The binder covered a patch of loops and helices on YffB, a protein from Pseudomonadota. This surface was rich in lysine and arginine, with small polar residues between them and a few acidic ones nearby.

The target sequence: MSVTLYGIKNCSTMKKAFDWCEERGIEYAFHDYQKLGVPRERLVLWCQAVGWKTLVNTKGTTYRKLSPEQQEITTQSKAVALMLEYPSLIKRPVVEAEGQLLVGFDPALFASFVK

The starting design, a 94-residue minibinder: GWIEERVRVPRGEELPDAALLREARRFLRRNGFEADPSNEPMPELEDGQWVVDVDIEDRRGRLFEFQAAVEEREDDEGPYYDITLRLRRKPRRR

Predicted complex (target, then binder):
């Protein structure tokens, strides 16, 4: 099984995801947006698969610091542009396994997803 | 054990996650961690409370558990953020 986690390394949600995998001996690759950049083509595919509203993190510090104009996200193209510029706007982790996609960390869903 | 600190921050216009991040940066700097903008701890909202809960490395590669939280409180001097921060060498066994 090939599992890839995408996100920002130093946040509590990613720590929970890393710990969950490691405690269960699940091998995974980690794509750190800060080191490797946000993969534009994959981000577009993710938006097509689950919708940009599912991907955009509107609850964090980064979103709250955006101008009111930037906060009004009404199109996929604007969402993608903002997520490329501010990777922390992408909900984390984005998880790819066996050709499937999960956004966010939920232990119950994680267990069923990465079997 | 834990190296701990508790900070009272008068609440003005500053948002709680911003205050938490500022105090986390100061605490980590005082404890020998270098600033690294690309790998900075990020506050997240959990059950209505802004927190940090991460594993971080010092400049020598030693692993630490870092936790911080902010509570909004009020006393006779007005509203304030009650920020707790703590750090310990991460144990090799859970």
């Amino acid at each position: 099984m090939s599992v890839t986690l995408y996100g920002i390394k130093n946040c509590s949600t990613m720590k929970k995801a890393f710990d969950w995998c490691e405690e269960r001996g699940i091998e995974y690759a980690f794509h750190d947006y800060q080191k490797l950049g946000v993969p534009r083509e994959r981000l577009v595919l993710w938006c097509q698969a689950v919708g940009w509203k599912t991907l955009v993190n509107t609850k964090g510090t980064t979103y709250r610091k955006l101008s009111p104009e930037q906060q009004e996200i009404t199109t996929q193209s604007k969402a993608v542009a903002l997520m490329l510029e501010y990777p922390s706007l992408i909900k984390r982790p984005v998880v790819e396994a066996e050709g499937q996609l999960l956004v966010g960390f939920d232990p119950a869903l994680f267990a069923s997803f990465v079997k | 054990g834990w190296i701990e600190e508790r900070v009272r921050v008068p609440r003005g216009e500053e948002l709680p996650d911003a205050a938490l991040l500022r105090e986390a940066r100061r605490f980590l700097r005082r404890n020998g961690f270098e600033a690294d903008p690309s790998n900075e701890p990020m506050p997240e909202l959990e059950d209505g409370q802004w927190v940090v809960d991460v594993d971080i490395e010092d400049r020598r590669g030693r692993l630490f558990e870092f936790q911080a939280a902010v509570e909004e409180r009020e006393d006779d001097e007005g509203p304030y953020y009650d920020i707790t921060l703590r750090l310990r060498r991460k144990p090799r066994r859970r």

Every structure here, and every gain, loss or tie, was a computational estimate rather than a measurement.

At the start, the binder's first helix met target Thr61 and Arg64, and one of its loops ran alongside target Asn10. Its strands lay against the stretch from target Asn10 to Lys16. Each round mutated the best design so far and was compared with it, and only improvements were kept.

The first round changed Pro41 to Leu and Ile56 to Asn, and predicted binding was reduced, tentatively, since the variant could not be placed reliably on the target. The loop proline had only grazed target Asn10, and the strand isoleucine had made no lasting contact. Either might have supported the binder's shape, but their effects could not be separated.

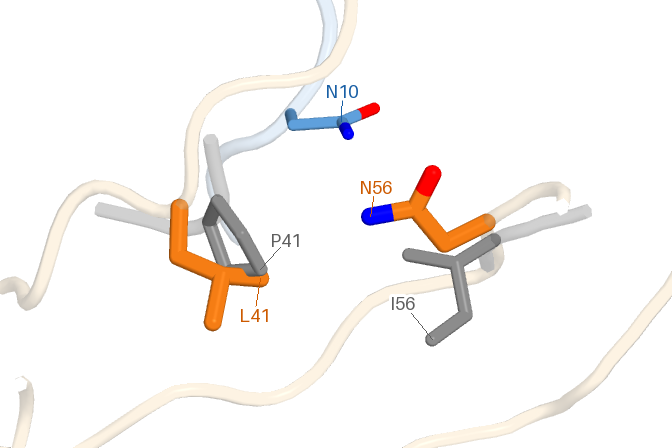
Pro41 to Leu and Ile56 to Asn near target Asn10, with the variant laid onto the earlier design's pose, old side chains in gray, new ones in orange and target residues in blue. Here and below, any dashes link polar atoms that lie close in one sampled model; only those that persist from model to model count as bonds in the text.

The Met42 to Glu variant probably bound more strongly, according to the prediction. Methionine in this loop had offered a backbone-to-backbone hydrogen bond with target Asn10. Glutamate preserved that bond and also lay against target Ile8 and Cys11. It formed no salt bridge, so a better fit may have contributed. Glu42 was carried forward.

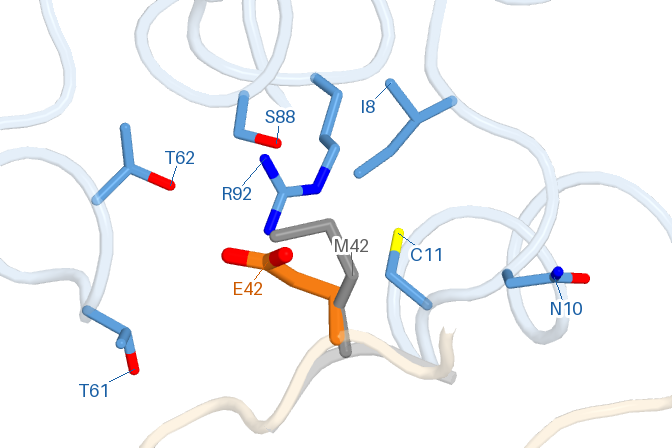
Met42 to Glu, with target residues including Ile8, Asn10 and Cys11.

Next, Glu42 to Gln was checked in silico and looked like a downgrade. Glutamine kept the backbone bond and the contact with target Ile8, but leaned on target Asn10 in place of Cys11. The two side chains are nearly the same size, so the lost charge or the shifted packing could have been responsible.

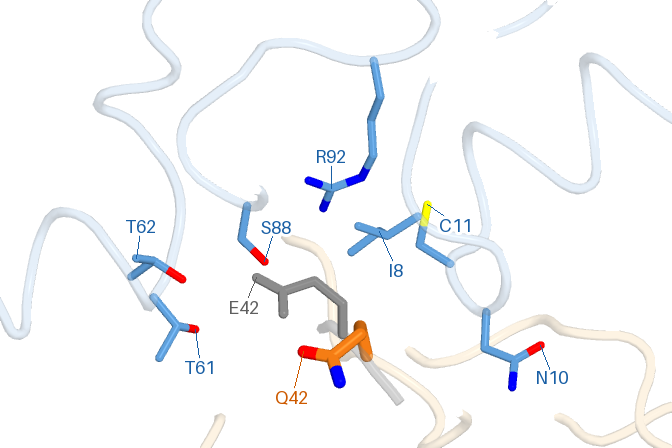
Glu42 to Gln, with target residues including Ile8, Asn10 and Cys11.

The Glu44 to Asp variant, built from the best design so far, was predicted to be the weaker binder. From the second strand, both acids hydrogen-bonded to the backbone and side chains of target Ser12 and Thr13 and formed a salt bridge with target Arg92. Aspartate, one carbon shorter, no longer rested on target Cys11, and binder Glu42 lost touch with target Ile8. A new contact between binder Leu15 and target Arg64 evidently did not compensate, suggesting that length mattered as well as charge.

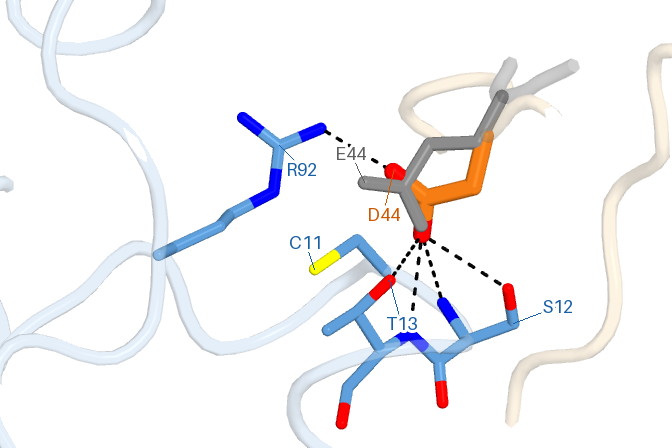
Glu44 to Asp, with target Cys11, Ser12, Thr13 and Arg92.

Changing Glu46 to Lys made the binder far inferior to the best design so far in predicted binding, and no dependable pose emerged. On the same strand, the glutamate had hydrogen-bonded to target Ser12 and paired with target Lys16. Reversing its charge presumably turned that attraction into repulsion.

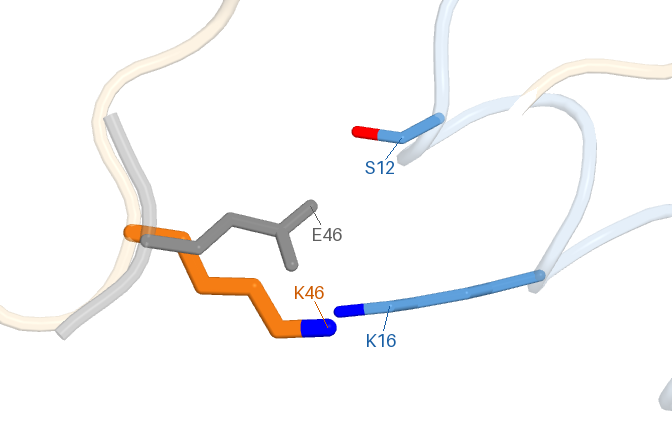
Glu46 to Lys, with target Ser12 and Lys16.

With Asp17 to Asn, modelled engagement of the target waned sharply, leaving the binder's position uncertain. This first-helix aspartate had rested on target Thr61, hydrogen-bonded to it and made a salt bridge with target Arg64. Asparagine has much the same shape but cannot form a salt bridge, which may explain part of the loss.

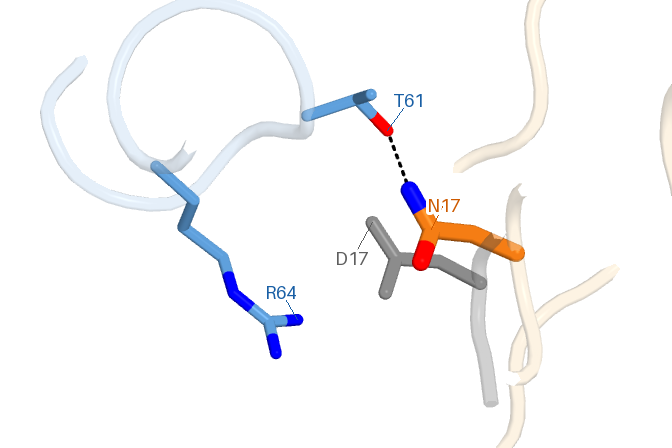
Asp17 to Asn, with target Thr61 and Arg64.

After Asp17 to Glu together with Glu46 to Val, predicted binding was reduced. The longer Glu17 kept the salt bridge and lay against target Thr61 and Arg64, but lost the hydrogen bond to Thr61. Val46 gave up both target Ser12 and Lys16. Binder Glu42, Pro43 and Trp50 gained contacts with target Thr61, apparently too little to make up the difference. Neither mutation could be blamed individually.

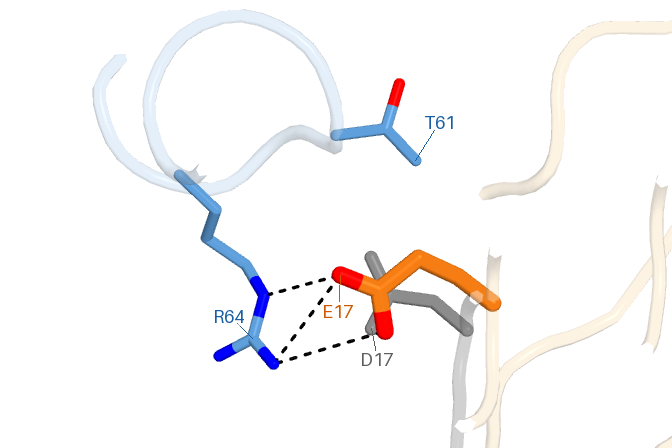
Asp17 to Glu, with target Thr61 and Arg64.

The Glu42 to Ile variant was expected to bind about as strongly as the best design so far, so glutamate stayed. Isoleucine retained the backbone bond to target Asn10 and the packing against target Ile8, though not against Cys11. Neither a negative charge nor the Cys11 contact therefore seemed essential here. The contacts did not explain why isoleucine was tolerated better than glutamine.

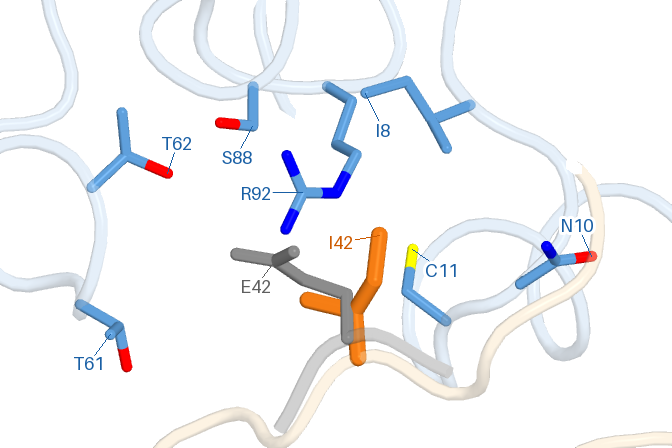
Glu42 to Ile, with target residues including Ile8, Asn10 and Cys11.

Checked in silico, Ala35 to Pro looked like a wash. Neither residue made lasting contact with the target from this loop, which seemed to accept proline's stiffer backbone without benefiting from it.

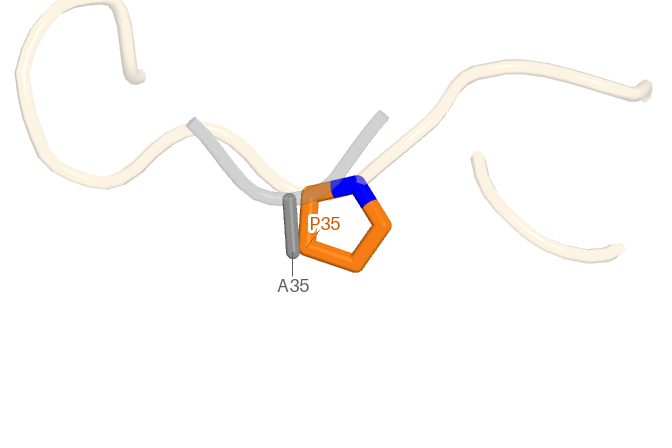
Ala35 to Pro, with no target residue close enough to be drawn.

The Asp17 to Val variant came out as the weaker binder in the prediction. Valine still sat against target Thr61, and binder Trp50 joined it there, but the hydrogen bond and the salt bridge to target Arg64 were gone. Nonpolar contact apparently could not replace them. Why valine cost less than asparagine remained unclear.

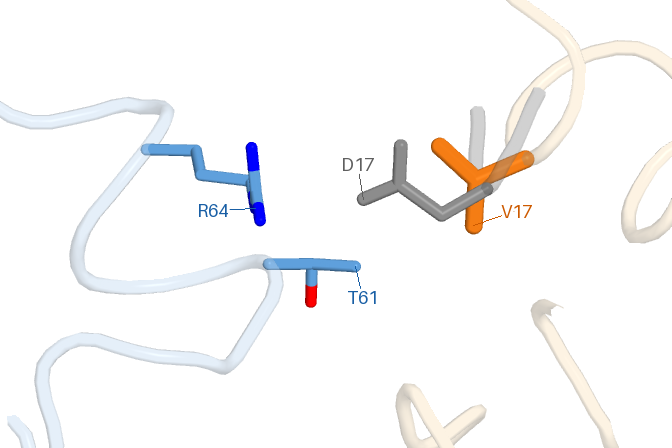
Asp17 to Val, with target Thr61 and Arg64.

Changing Arg93 to Lys, in the binder's tail, left predicted binding on par with the best design so far. Arginine had lain against target Glu22 in a salt bridge, whereas lysine only brushed it. That pairing probably added little, as is common for salt bridges exposed to water.

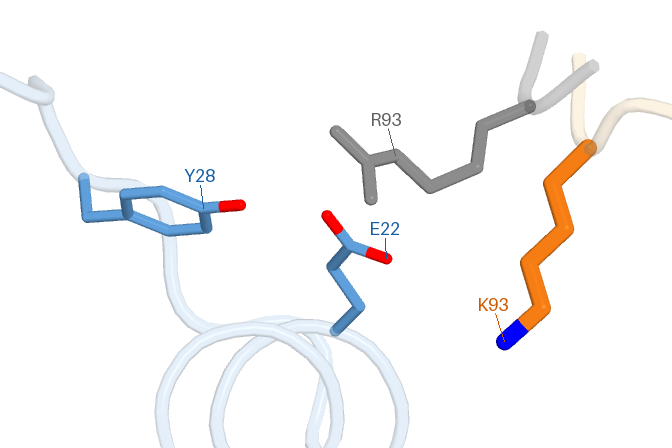
Arg93 to Lys, with target Glu22 and Tyr28.

With Lys90 to Glu, modelled engagement of the target intensified. The loop lysine had sat close to target Lys15, positive against positive. Glutamate made no lasting contact of its own, so relief of that repulsion was a plausible cause. Binder Glu57 also gained a salt bridge with target Lys9, although binder Arg92 now approached target Lys15. Glu90 was carried forward.

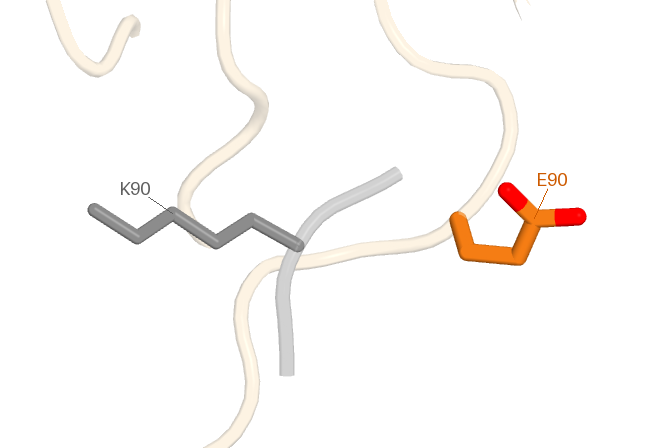
Lys90 to Glu, with the old binder laid onto the new pose and no target residue close enough to be drawn.

After binder Leu15 to Lys, predicted binding was greatly reduced, and no trustworthy placement was found. This loop leucine had rested against target Arg64, whose long side chain offers some nonpolar surface. Lysine would have put a positive charge beside the arginine, which probably repelled it.

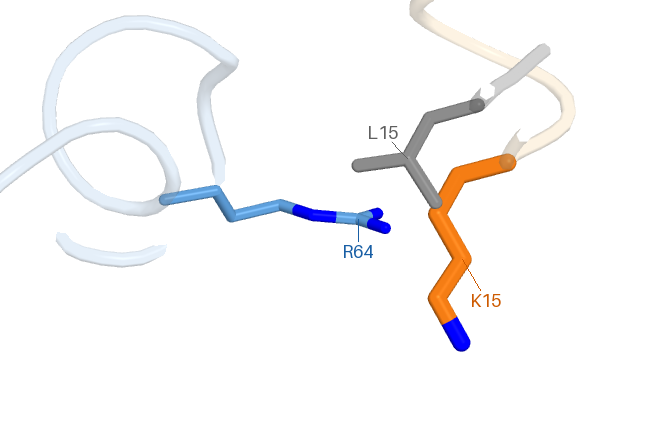
Binder Leu15 to Lys, with target Arg64.

The Ala18 to Asp variant was predicted to bind more strongly. Alanine, next to Asp17 in the first helix, had made no sustained contact. Aspartate formed salt bridges with both target Arg64 and Lys65, so the gain likely came from placing an acid within reach of two positive groups. Asp18 was carried forward.

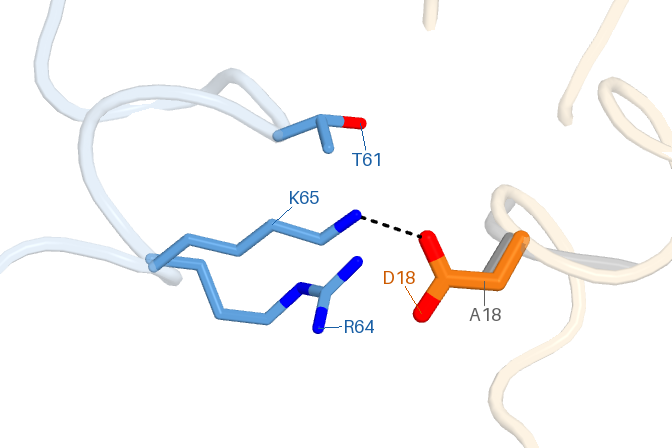
Ala18 to Asp, with target Thr61, Arg64 and Lys65.

Asp18 to Tyr, checked in silico, looked like a downgrade. Tyrosine lay against target Thr61 and Lys65 and hydrogen-bonded to the backbone of target Arg64, but both salt bridges disappeared. Binder Leu15 also lost its contact with target Arg64, and binder Asn39 its hydrogen bond to target Lys9. Like the alanine comparison, this suggested that the site favored negative charge.

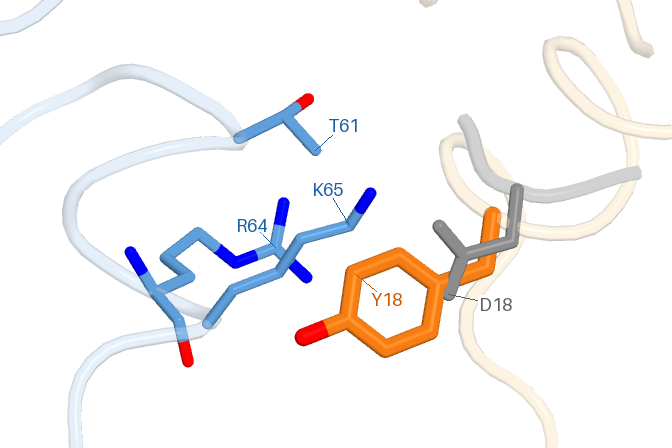
Asp18 to Tyr, with target Thr61, Arg64 and Lys65.

The Pro41 to Ala variant was computed to be much the weaker binder. Both residues merely skimmed target Asn10, and the losses appeared elsewhere. Binder Asp17 stopped packing against target Thr61, Asp18 lost its salt bridge to target Arg64, and Asn39 lost its hydrogen bond to target Lys9. Proline's ring may have held the loop in a shape that seated the whole binder, which would also fit the earlier variant containing Leu41.

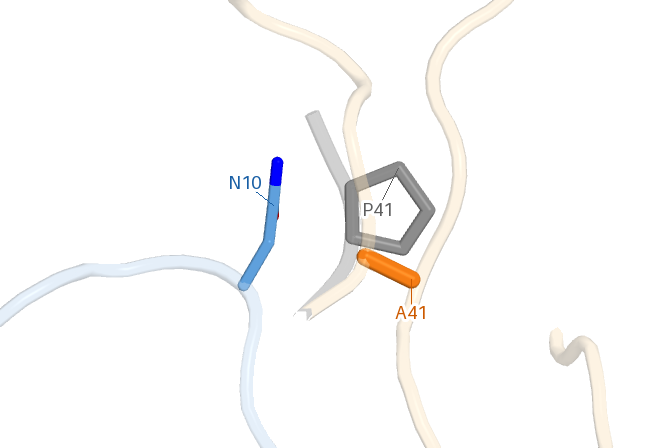
Pro41 to Ala, with target Asn10.

Combining Glu40 to Val with Glu42 to Asp made the binder far inferior in predicted binding, with its pose unresolved. Glu40 had only lightly touched target Asn10, while Glu42 had supplied the backbone bond to it and packing against target Ile8 and Cys11. A branched valine might have distorted the loop, or aspartate might have fitted poorly. The round could not distinguish these possibilities.

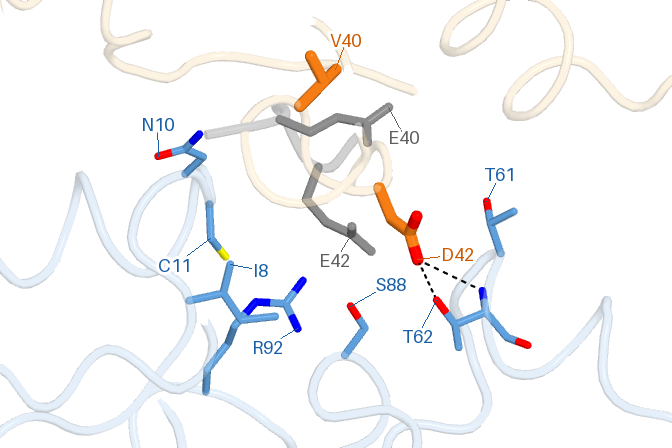
Glu42 to Asp and Glu40 to Val, with target residues including Ile8, Asn10 and Cys11.

With Asp53 to His and Val54 to Ile, both in the third strand, modelled engagement of the target intensified. Histidine lay against target Lys15 where aspartate had formed a salt bridge, and isoleucine covered target Asn10 and Cys11 as valine had, with one more carbon. Binder Glu65 lost its salt bridge to target Lys15, while binder Arg92 gained one with target Glu22. Closer packing may have outweighed the lost charge pairs, though neither mutation was tested alone. Both were carried forward.

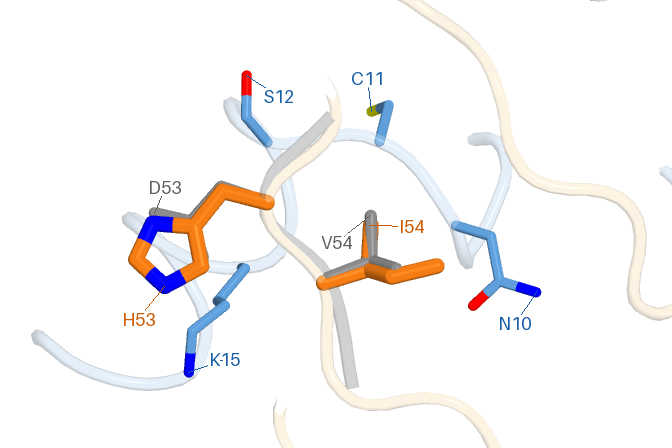
Val54 to Ile and Asp53 to His, with target Asn10, Cys11, Ser12 and Lys15.

After Trp2 to Tyr, predicted binding was reduced. Neither residue made lasting contact from the first strand, yet the interface shifted. Binder Asn39 lost its hydrogen bonds to target Asn10, which bonded to the backbone of binder Ser38 and Glu40 instead, and binder Glu57 lost its salt bridge to target Lys9. The smaller ring may have altered the binder's internal packing.

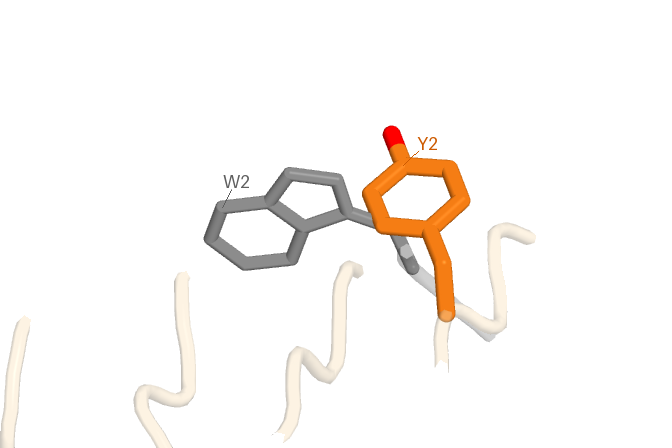
Trp2 to Tyr, with no target residue close enough to be drawn.

The best design overall carried Ala18 to Asp, Met42 to Glu, Asp53 to His, Val54 to Ile and Lys90 to Glu. It was predicted to bind far better than the starting design, with a confidently modelled interface.

Its sequence: GWIEERVRVPRGEELPDDALLREARRFLRRNGFEADPSNEPEPELEDGQWVVHIDIEDRRGRLFEFQAAVEEREDDEGPYYDITLRLRREPRRR

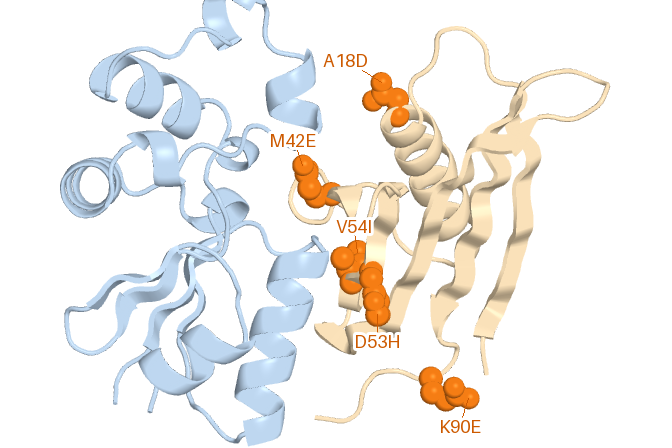
The whole final complex, with the target in pale blue, the binder in pale orange and the side chains that differ from the start as orange spheres.

Overall, the predictions favored well-placed acids on the binder. These were aspartates at 17 and 18 facing target Thr61, Arg64 and Lys65, a full-length glutamate at 44 reaching target Cys11, Ser12, Thr13 and Arg92, and a glutamate at 46 beside target Lys16. Binder Asp55 and Glu57 also paired with target Lys15 and Lys9, respectively, though neither was mutated.

The predictions also favored close packing around target Ile8, Asn10 and Cys11. Binder position 42 did best with glutamate or isoleucine, its backbone bonded to target Asn10. His53 with Ile54 was preferred as a pair despite fewer salt bridges to target Lys15, so more charge pairing was not always better.

The changes they disfavored were lysine at binder positions 15, 46 or 90, near the target's own positive charges, along with neutral replacements at 17 or 18, glutamine at 42 and a shortened acid at 44. Binder Pro41 and Trp2 also appeared worth preserving, even though they made little or no contact with the target.